# Mutating a nanobody against an Acinetobacter NIPSNAP family protein

The starting design is a 116-residue nanobody that rests all three CDR loops on a NIPSNAP family protein from Acinetobacter.

Target sequence: MIYQLRIYTLKSKEAAQTYLKIWEKHVESLSKFNIKTHAVYLDQATECQVIALVSYEDRSDPNEVTKQYMNSSEFHKDMKGFDFSNFINVEEKILIESSFKLSN

Starting binder sequence: QVQLVESGGGLVRTGGSLRLSCAASGSDLSFLIFKWYRQAPGLQREWIATIAPDGRTDYASSVEGRFTGSRENEETVYLYLNNLEPEDTAVYYCEVLDFAEAAFYWGQGTQVTVSS

The two are predicted to dock like this:
């Protein structure tokens, strides 16, 4: 799995809450493109950042798969009515998975 | 990767108008969010307008009603500057947020100078 952290900075707490709710739809729609969602958070300090941990299949190109998803009807339905001018910034980090096992 | 070319700056008298343009080029230009900023001498860079992928616009209160953003297509936007005042003198920058790649790019800026 290729893991990616995505950080979306929104112009207001209200915009961030709306986008966080949209991520409930994204979890299912992303899975149709073999993108797995592991966690979605709202940052506590500002409440203006939505933070998502996703993964892609090995040997895939995350940028190319994400563009295919964003051109899909599934993405457009999820984002229907959301004003993209709410996005101040989008950041990402491709992650190397650790070899140790997490304890329960 | 996205490359940006701004144009349309220049010298204009108070009350005049200019049209700035920002053209993006590169591979796969889907879902670009265009933003306009300006920076006057000795001041911090100020956001002035956002043009969403669907053409919706948002403006800073300092320019609302005088400046109008429009989207020609997925790759090109304009900013119409009307009723210009000496306080509008600044370098105007285009920023593009590539939503899919989670990256942003800046143009080199275009100078707008408003004379009295």
């Amino acid at each position: 799995m290729i893991y990616q952290l995505r950080i979306y900075t929104l112009k207001s707490k209200e915009a961030a809450q709306t986008y966080l709710k949209i991520w409930e739809k994204h979890v299912e729609s992303l899975s149709k493109f073999n993108i797995k969602t592991h966690a979605v958070y709202l940052d506590q300090a500002t409440e203006c950042q939505v933070i998502a941990l996703v993964s892609y299949e090995d040997r895939s190109d995350p940028n190319e798969v994400t563009k295919q998803y964003m051109n899909s009807s599934e993405f457009h339905k999820d984002m229907k009515g959301f004003d993209f001018s709410n996005f101040i910034n989008v950041e990402e980090k491709i992650l190397i998975e650790s070899s140790f096992k997490l304890s329960n | 990767q996205v490359q940006l070319v701004e144009s349309g700056g220049g010298l204009v008298r108070t009350g005049g108008s200019l049209r700035l343009s920002c053209a993006a080029s590169g591979s796969d230009l889907s879902f670009l969010i265009f933003k306009w900023y300006r920076q006057a001498p000795g001041l911090q860079r100020e956001w002035i307008a956002t043009i969403a992928p669907d053409g919706r616009t948002d403006y800073a209160s300092s320019v609302e009603g005088r400046f109008t953003g429009s989207r020609e297509n997925e790759e090109t936007v304009y900013l119409y500057l009307n009723n210009l005042e000496p306080e509008d003198t600044a370098v105007y920058y285009c920023e593009v947020l590539d939503f899919a790649e989670a990256a942003f790019y800046w143009g080199q800026g275009t100078q707008v100078t408003v004379s009295s």

Numbering runs sequentially along each chain, without an antibody scheme. In the binder's CDR3, Phe99 sits among target Tyr8, Met70, Phe75, Phe84, Phe87 and Val90. CDR1 and CDR2 meet the surface around target Phe84. Binder Asp28 and Glu101 form salt bridges with target Lys67, and binder Asp58 forms one with target Lys11.

All structures and outcomes here are computed predictions, and real binding may differ. Each design is built on and compared with the best so far, called the baseline.

## Leu97 to Phe and Ala102 to Pro

Would these mutations be expected to give a better binder?

Prediction: No, a far worse one. In the baseline, Leu97 and Ala102 lie along the target strand from Asn89 to Glu92. The mutant cannot be placed reliably. A larger ring or a backbone stiffened by proline could spoil that fit, but their effects are not separated.

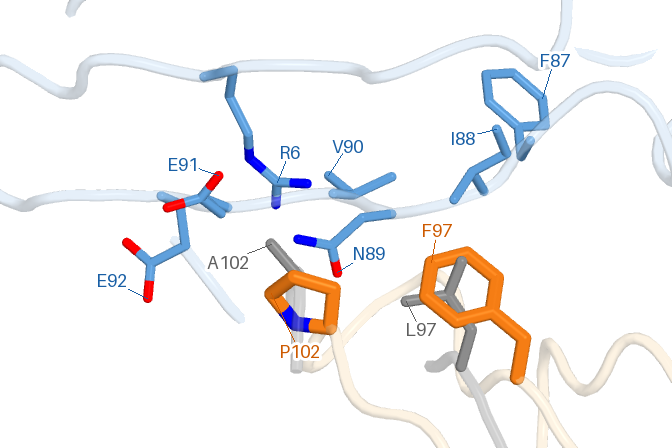
Leu97 to Phe and Ala102 to Pro, with old side chains gray, new ones orange and target residues, including Asn89 and Val90, blue. Only one of the repeated predictions is pictured each time, with dashes for its possible hydrogen bonds; the discussion ignores those that don't recur across predictions.

## Phe31 to Asn and Ala100 to Leu

How does this pair affect the computed favorability of binding?

Prediction: It falls steeply. Phe31 originally touches target Met70, Phe75, His76 and Phe84, while Ala100 meets target Lys67 and Met70. No dependable complex emerges afterward. Lost aromatic packing or crowding by leucine could be responsible.

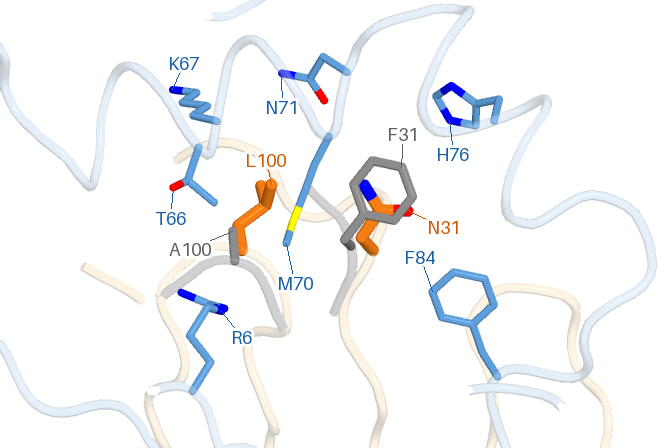
Phe31 to Asn and Ala100 to Leu near target Lys67, Met70 and Phe84.

## Ile33 to Asp and Phe99 to Glu

Do these mutations strengthen predicted binding?

Prediction: No, it weakens greatly. Both original side chains contact target Phe84 and Phe87, and the mutant's position is uncertain. Burying carboxylates among those rings probably strips away water without offering a compensating charge.

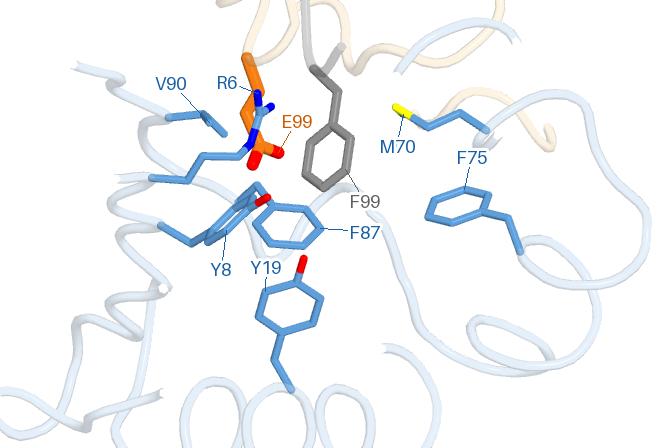
Phe99 to Glu, overlaid on the baseline pose, near target Tyr8, Met70 and Phe87.

## Phe99 to Arg and Ala102 to Tyr

Is this design expected to stick better to the target?

Prediction: No, much worse. Phe99 starts in a hydrophobic pocket and Ala102 against the target strand, and the mutant finds no convincing placement. Arginine's charge may suit the pocket poorly, while tyrosine may need more room than the strand allows.

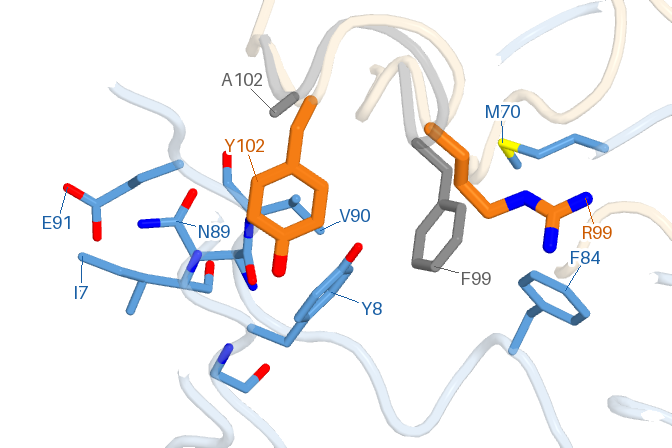
Phe99 to Arg and Ala102 to Tyr, overlaid on the baseline pose, near target Tyr8, Phe84 and Val90.

## Pro53 to Tyr

True or false: this design is predicted to bind less tightly than the baseline?

Prediction: True. Tyrosine rests against target Phe84, as proline does. Nearby, binder Phe31 leaves target Phe75 and Phe84 and picks up Asn71. These contacts alone do not explain the decline.

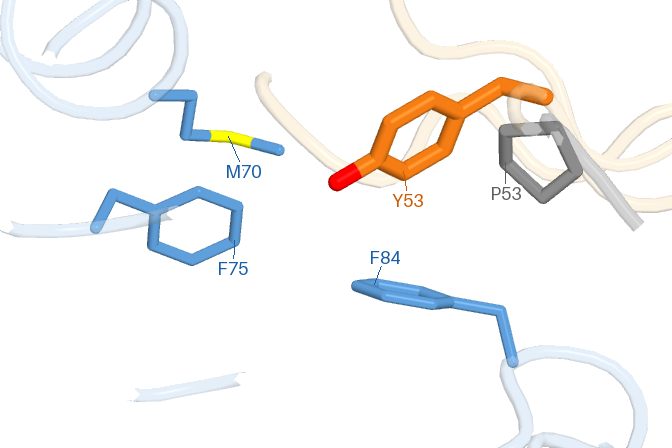
Pro53 to Tyr beside target Met70, Phe75 and Phe84.

## Ile33 to Val and Phe99 to Tyr

Should we expect a better binder from this pair?

Prediction: No, a far worse one. Both original residues touch target Phe84 and Phe87, and the new design has no trustworthy pose. Valine removes a carbon and tyrosine adds a hydroxyl, so either a packing gap or a buried polar group might be the cause.

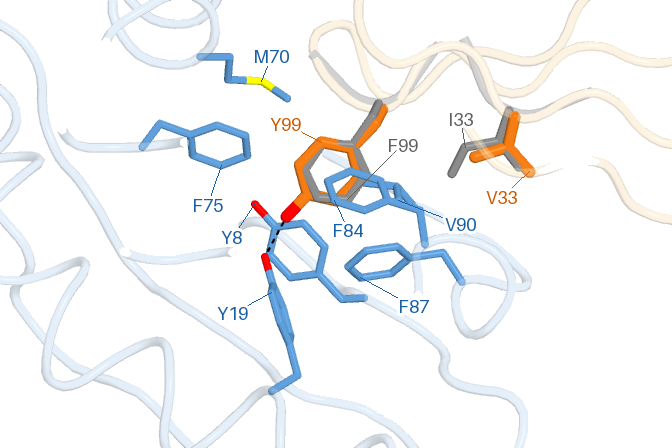
Ile33 to Val and Phe99 to Tyr among target Tyr8, Phe84 and Phe87.

## Asp28 to Ser and Ile33 to Leu

What happens to the modelled favorability of binding?

Prediction: It stays about the same. Ser28 still touches target Lys67 but cannot form the salt bridge. Leu33 keeps target Phe84 and loses Phe87, and binder Phe99 loses some packing. The salt bridge therefore appears dispensable here. The starting design remains the baseline.

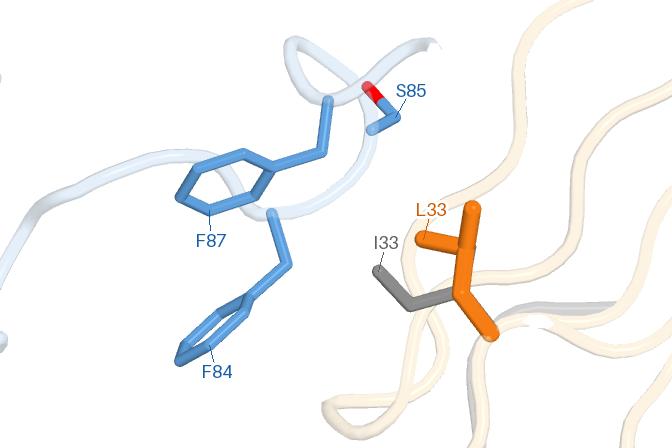
Ile33 to Leu beside target Phe84, Ser85 and Phe87.

## Pro53 to Phe and Phe104 to Ser

Do these mutations bring stronger predicted binding?

Prediction: Yes, far stronger, and both enter the baseline. Phe53 keeps proline's contact with target Phe84, while position 104 only grazes target Asn89 before and after. Binder Glu101 shifts its packing from target Lys67 to Asn63.

Ring-to-ring packing without tyrosine's hydroxyl may help, but Ser104 could also contribute. Binder Phe31 changes partners just as it does with Tyr53, so that shift alone cannot explain the gain.

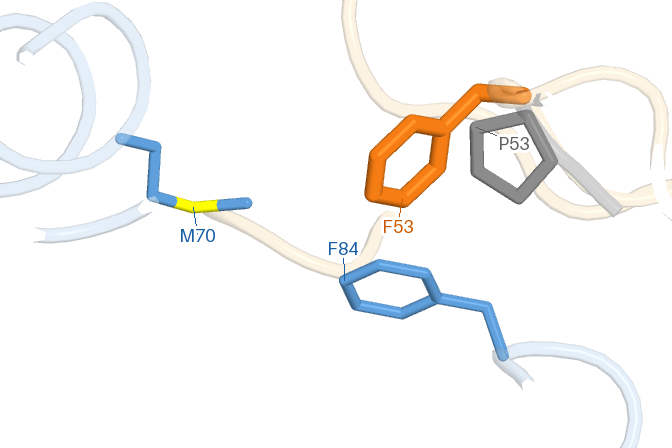
Pro53 to Phe beside target Met70 and Phe84.

## Asp28 to Glu and Phe99 to Asn

Does this pair improve the binder's modelled grip?

Prediction: No, it becomes much worse. The baseline pairs Asp28 with target Lys67 and holds Phe99 in the pocket, whereas the mutant's placement is unresolved. Glutamate preserves the charge, making small, polar Asn99 the likelier cause, although it is not tested alone.

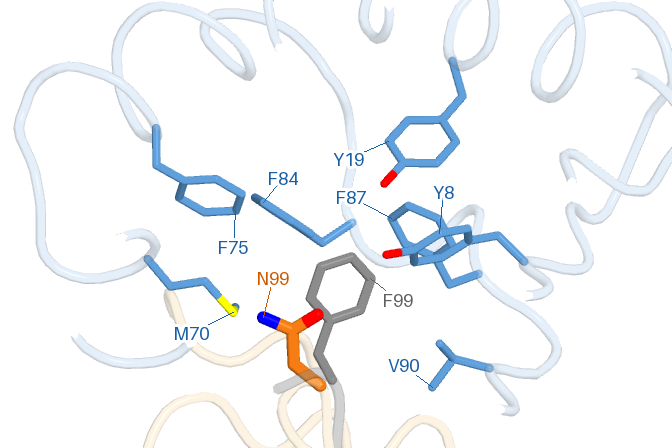
Phe99 to Asn, overlaid on the baseline pose, among target Tyr8, Met70 and Phe87.

## Leu97 to Tyr

True or false: this mutation loosens predicted binding?

Prediction: True, by a wide margin. Either side chain contacts target Asn89, but with tyrosine, binder Ile33, Thr50 and Phe99 lose target Phe87, Ser85 and Phe84, respectively. The larger ring may push neighboring parts of the interface apart.

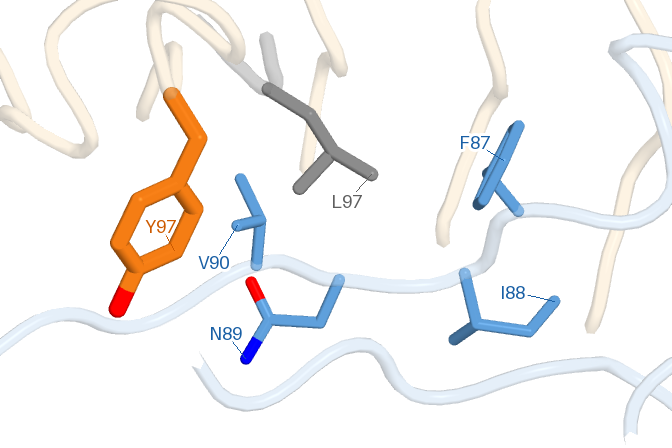
Leu97 to Tyr beside target Ile88, Asn89 and Val90.

## Phe31 to Asn

Would this mutation on its own be expected to improve the binder?

Prediction: No, it makes it worse. In this baseline, Phe31 lies against target Lys67, Met70 and Asn71. Asparagine only brushes the latter two, and binder Phe99 loses target Phe84. The shorter, polar side chain probably covers this helix less well.

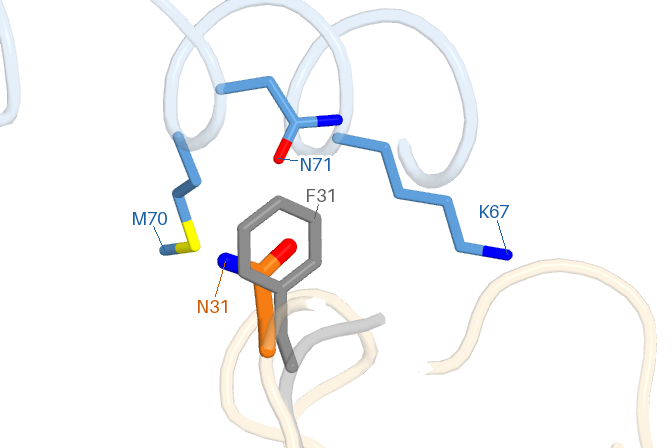
Phe31 to Asn beside target Lys67, Met70 and Asn71.

## Arg56 to Ser and Ala100 to Ile

How does the computed favorability of binding respond?

Prediction: It rises, and both mutations join the baseline. Ser56 gives up arginine's salt bridge with target Asp83 but hydrogen-bonds to target Ser85 and the backbone of Phe84 and Ser85. Ile100 retains the backbone hydrogen bond to target Arg6 and extends its packing from Lys67 to Asn63 and Thr66.

Binder Asp54 also gains a hydrogen bond to the target Phe84 backbone, though it nears the like charge of Asp83, and binder Glu101 loses its salt bridge. The added bonds and packing apparently outweigh these costs.

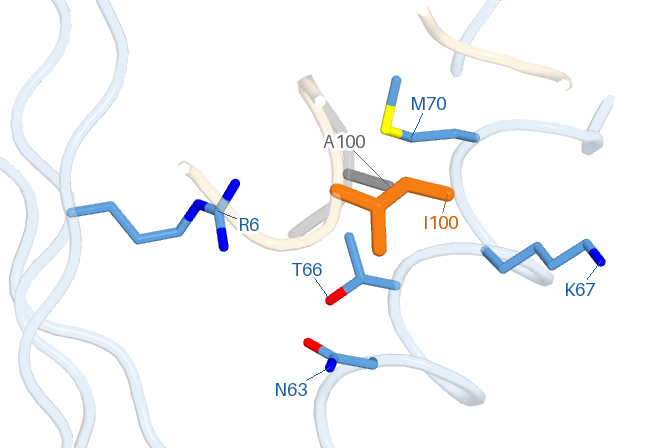
Ala100 to Ile beside target Arg6, Asn63, Thr66 and Lys67.

## Asp54 to Met and Asp58 to Gln

Is this design predicted to bind more strongly than the baseline?

Prediction: No, more weakly. Met54 removes the charge conflict with target Asp83 and reaches His76 and Met79, but loses the bond to the Phe84 backbone. Gln58 trades the salt bridge with target Lys11 for contact with Asp83. Binder Ser56 also loses its bonds to the target backbone. The new packing seems insufficient to replace these polar contacts.

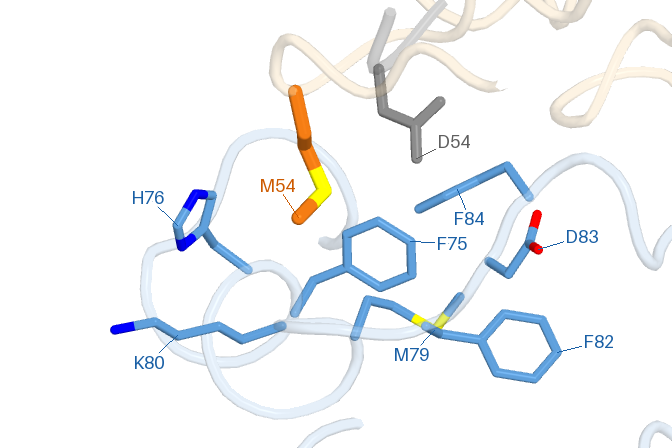
Asp54 to Met near target His76, Met79, Asp83 and Phe84.

## Lys35 to Arg and Phe99 to Trp

Would you expect these mutations to make the binder stick better?

Prediction: No, binding stays roughly level, and neither is kept. Arg35 preserves the hydrogen bond to the target Ile88 backbone. Trp99 touches the same pocket residues as phenylalanine, though its backbone bond to target Arg6 disappears. The pocket seems able to accept another largely nonpolar aromatic side chain.

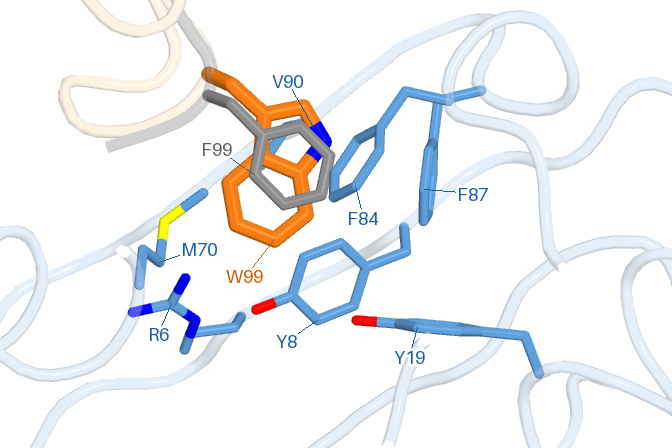
Phe99 to Trp among target Tyr8, Met70, Phe84 and Phe87.

## Phe53 to Ile and Leu97 to Ile

True or false: this pair lowers predicted affinity?

Prediction: True, substantially. Positions 53 and 97 still meet target Phe84 and Asn89. However, binder Phe31 loses target Asn71, binder Thr50 loses target Ser85, and binder Asp54 loses its hydrogen bond. New contacts from binder Ala52 and Ala102 do not compensate. Isoleucine branches close to the backbone, which may disturb the fit at either position.

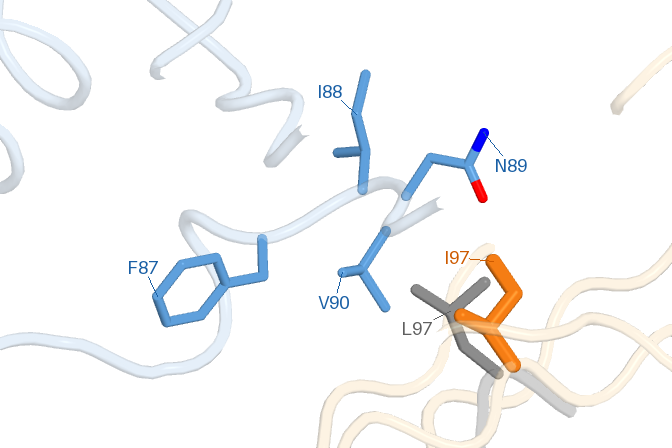
Leu97 to Ile beside target Ile88, Asn89 and Val90.

## Ser104 to Arg

Would this mutation give a better binder in the model?

Prediction: Yes, and it becomes the baseline. Serine makes no consistent target contact, whereas arginine reaches target Asn89. Binder Lys35 also gains a hydrogen bond to the target Phe87 backbone and contact with Ile88. The long side chain may steady this edge of the interface, although no salt bridge appears.

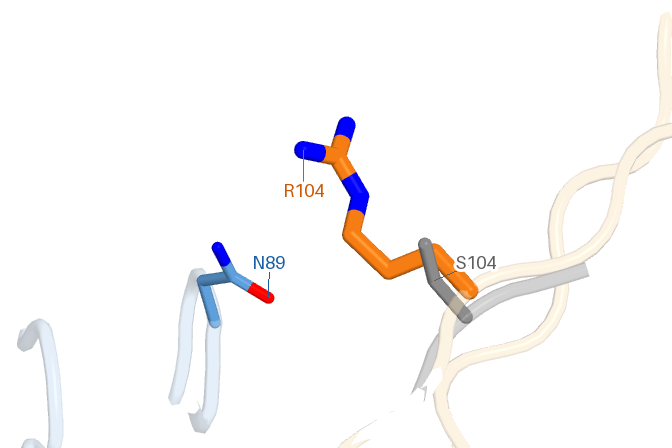
Ser104 to Arg beside target Asn89.

## Thr50 to Tyr and Arg104 to Tyr

How do these tyrosines affect the predicted favorability of binding?

Prediction: It drops sharply. Tyr50 keeps contact with target Ser85 and adds bonds to the backbone of Phe84 and Phe87. Tyr104 replaces packing against target Asn89 with hydrogen bonds to Asn89 and the Val90 backbone. Meanwhile, binder Lys35 and Asp54 lose their bonds to target Phe87 and Phe84, respectively. Tyr50 may be displacing established partners, though either mutation could carry the cost.

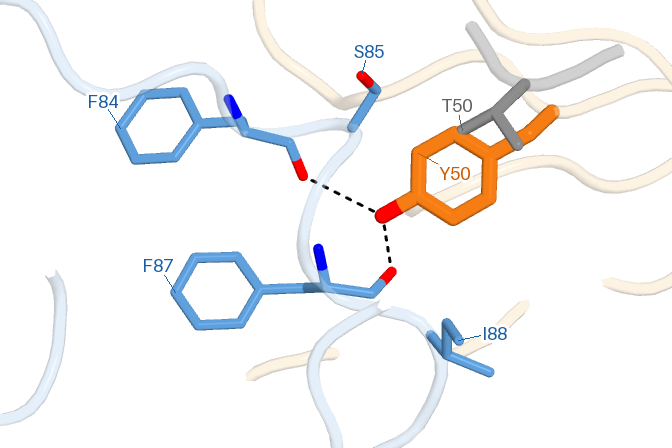
Thr50 to Tyr beside target Phe84, Ser85 and Phe87.

## The final design and what the target wants

The best design carries Pro53 to Phe, Arg56 to Ser, Ala100 to Ile and Phe104 to Arg, and is predicted to bind far better than the start.

Final binder sequence: QVQLVESGGGLVRTGGSLRLSCAASGSDLSFLIFKWYRQAPGLQREWIATIAFDGSTDYASSVEGRFTGSRENEETVYLYLNNLEPEDTAVYYCEVLDFIEAARYWGQGTQVTVSS

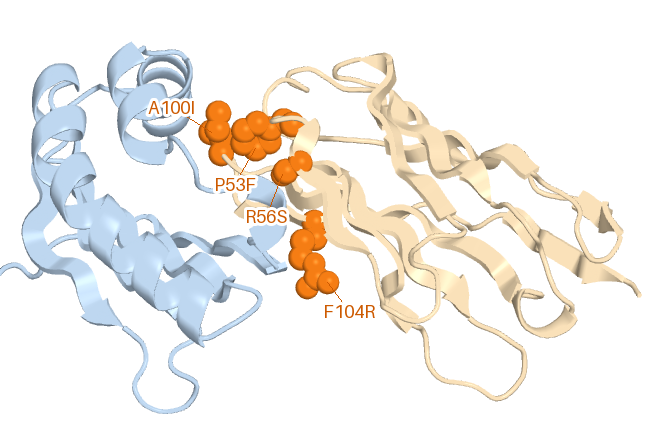
The final complex, with the target pale blue, the binder pale orange and side chains that differ from the start as orange spheres.

The predictions favor a hydrophobic aromatic at binder position 99, in the pocket formed by target Tyr8, Met70, Phe84, Phe87 and Val90. Phenylalanine suits it, and tryptophan is tolerated alongside Arg35. Designs with Glu, Arg, Asn or Tyr there fare much worse, although each carries a second mutation.

Around that anchor, the predictions favor binder Phe31 against the target helix at Met70, and binder Leu97 and long Arg104 beside target Asn89. Aromatic Phe53 on target Phe84, small polar Ser56 near target Ser85 and hydrophobic Ile100 against the helix also belong to improved designs, but none is tested alone. Binder Lys35, Asp54 and Ser56 supply hydrogen bonds to the target backbone between Phe84 and Ile88, and binder Asp58 pairs with target Lys11.

The predictions argue against asparagine at binder position 31, tyrosine at 53 or 97, and added bulk that gains contacts at the expense of those backbone hydrogen bonds.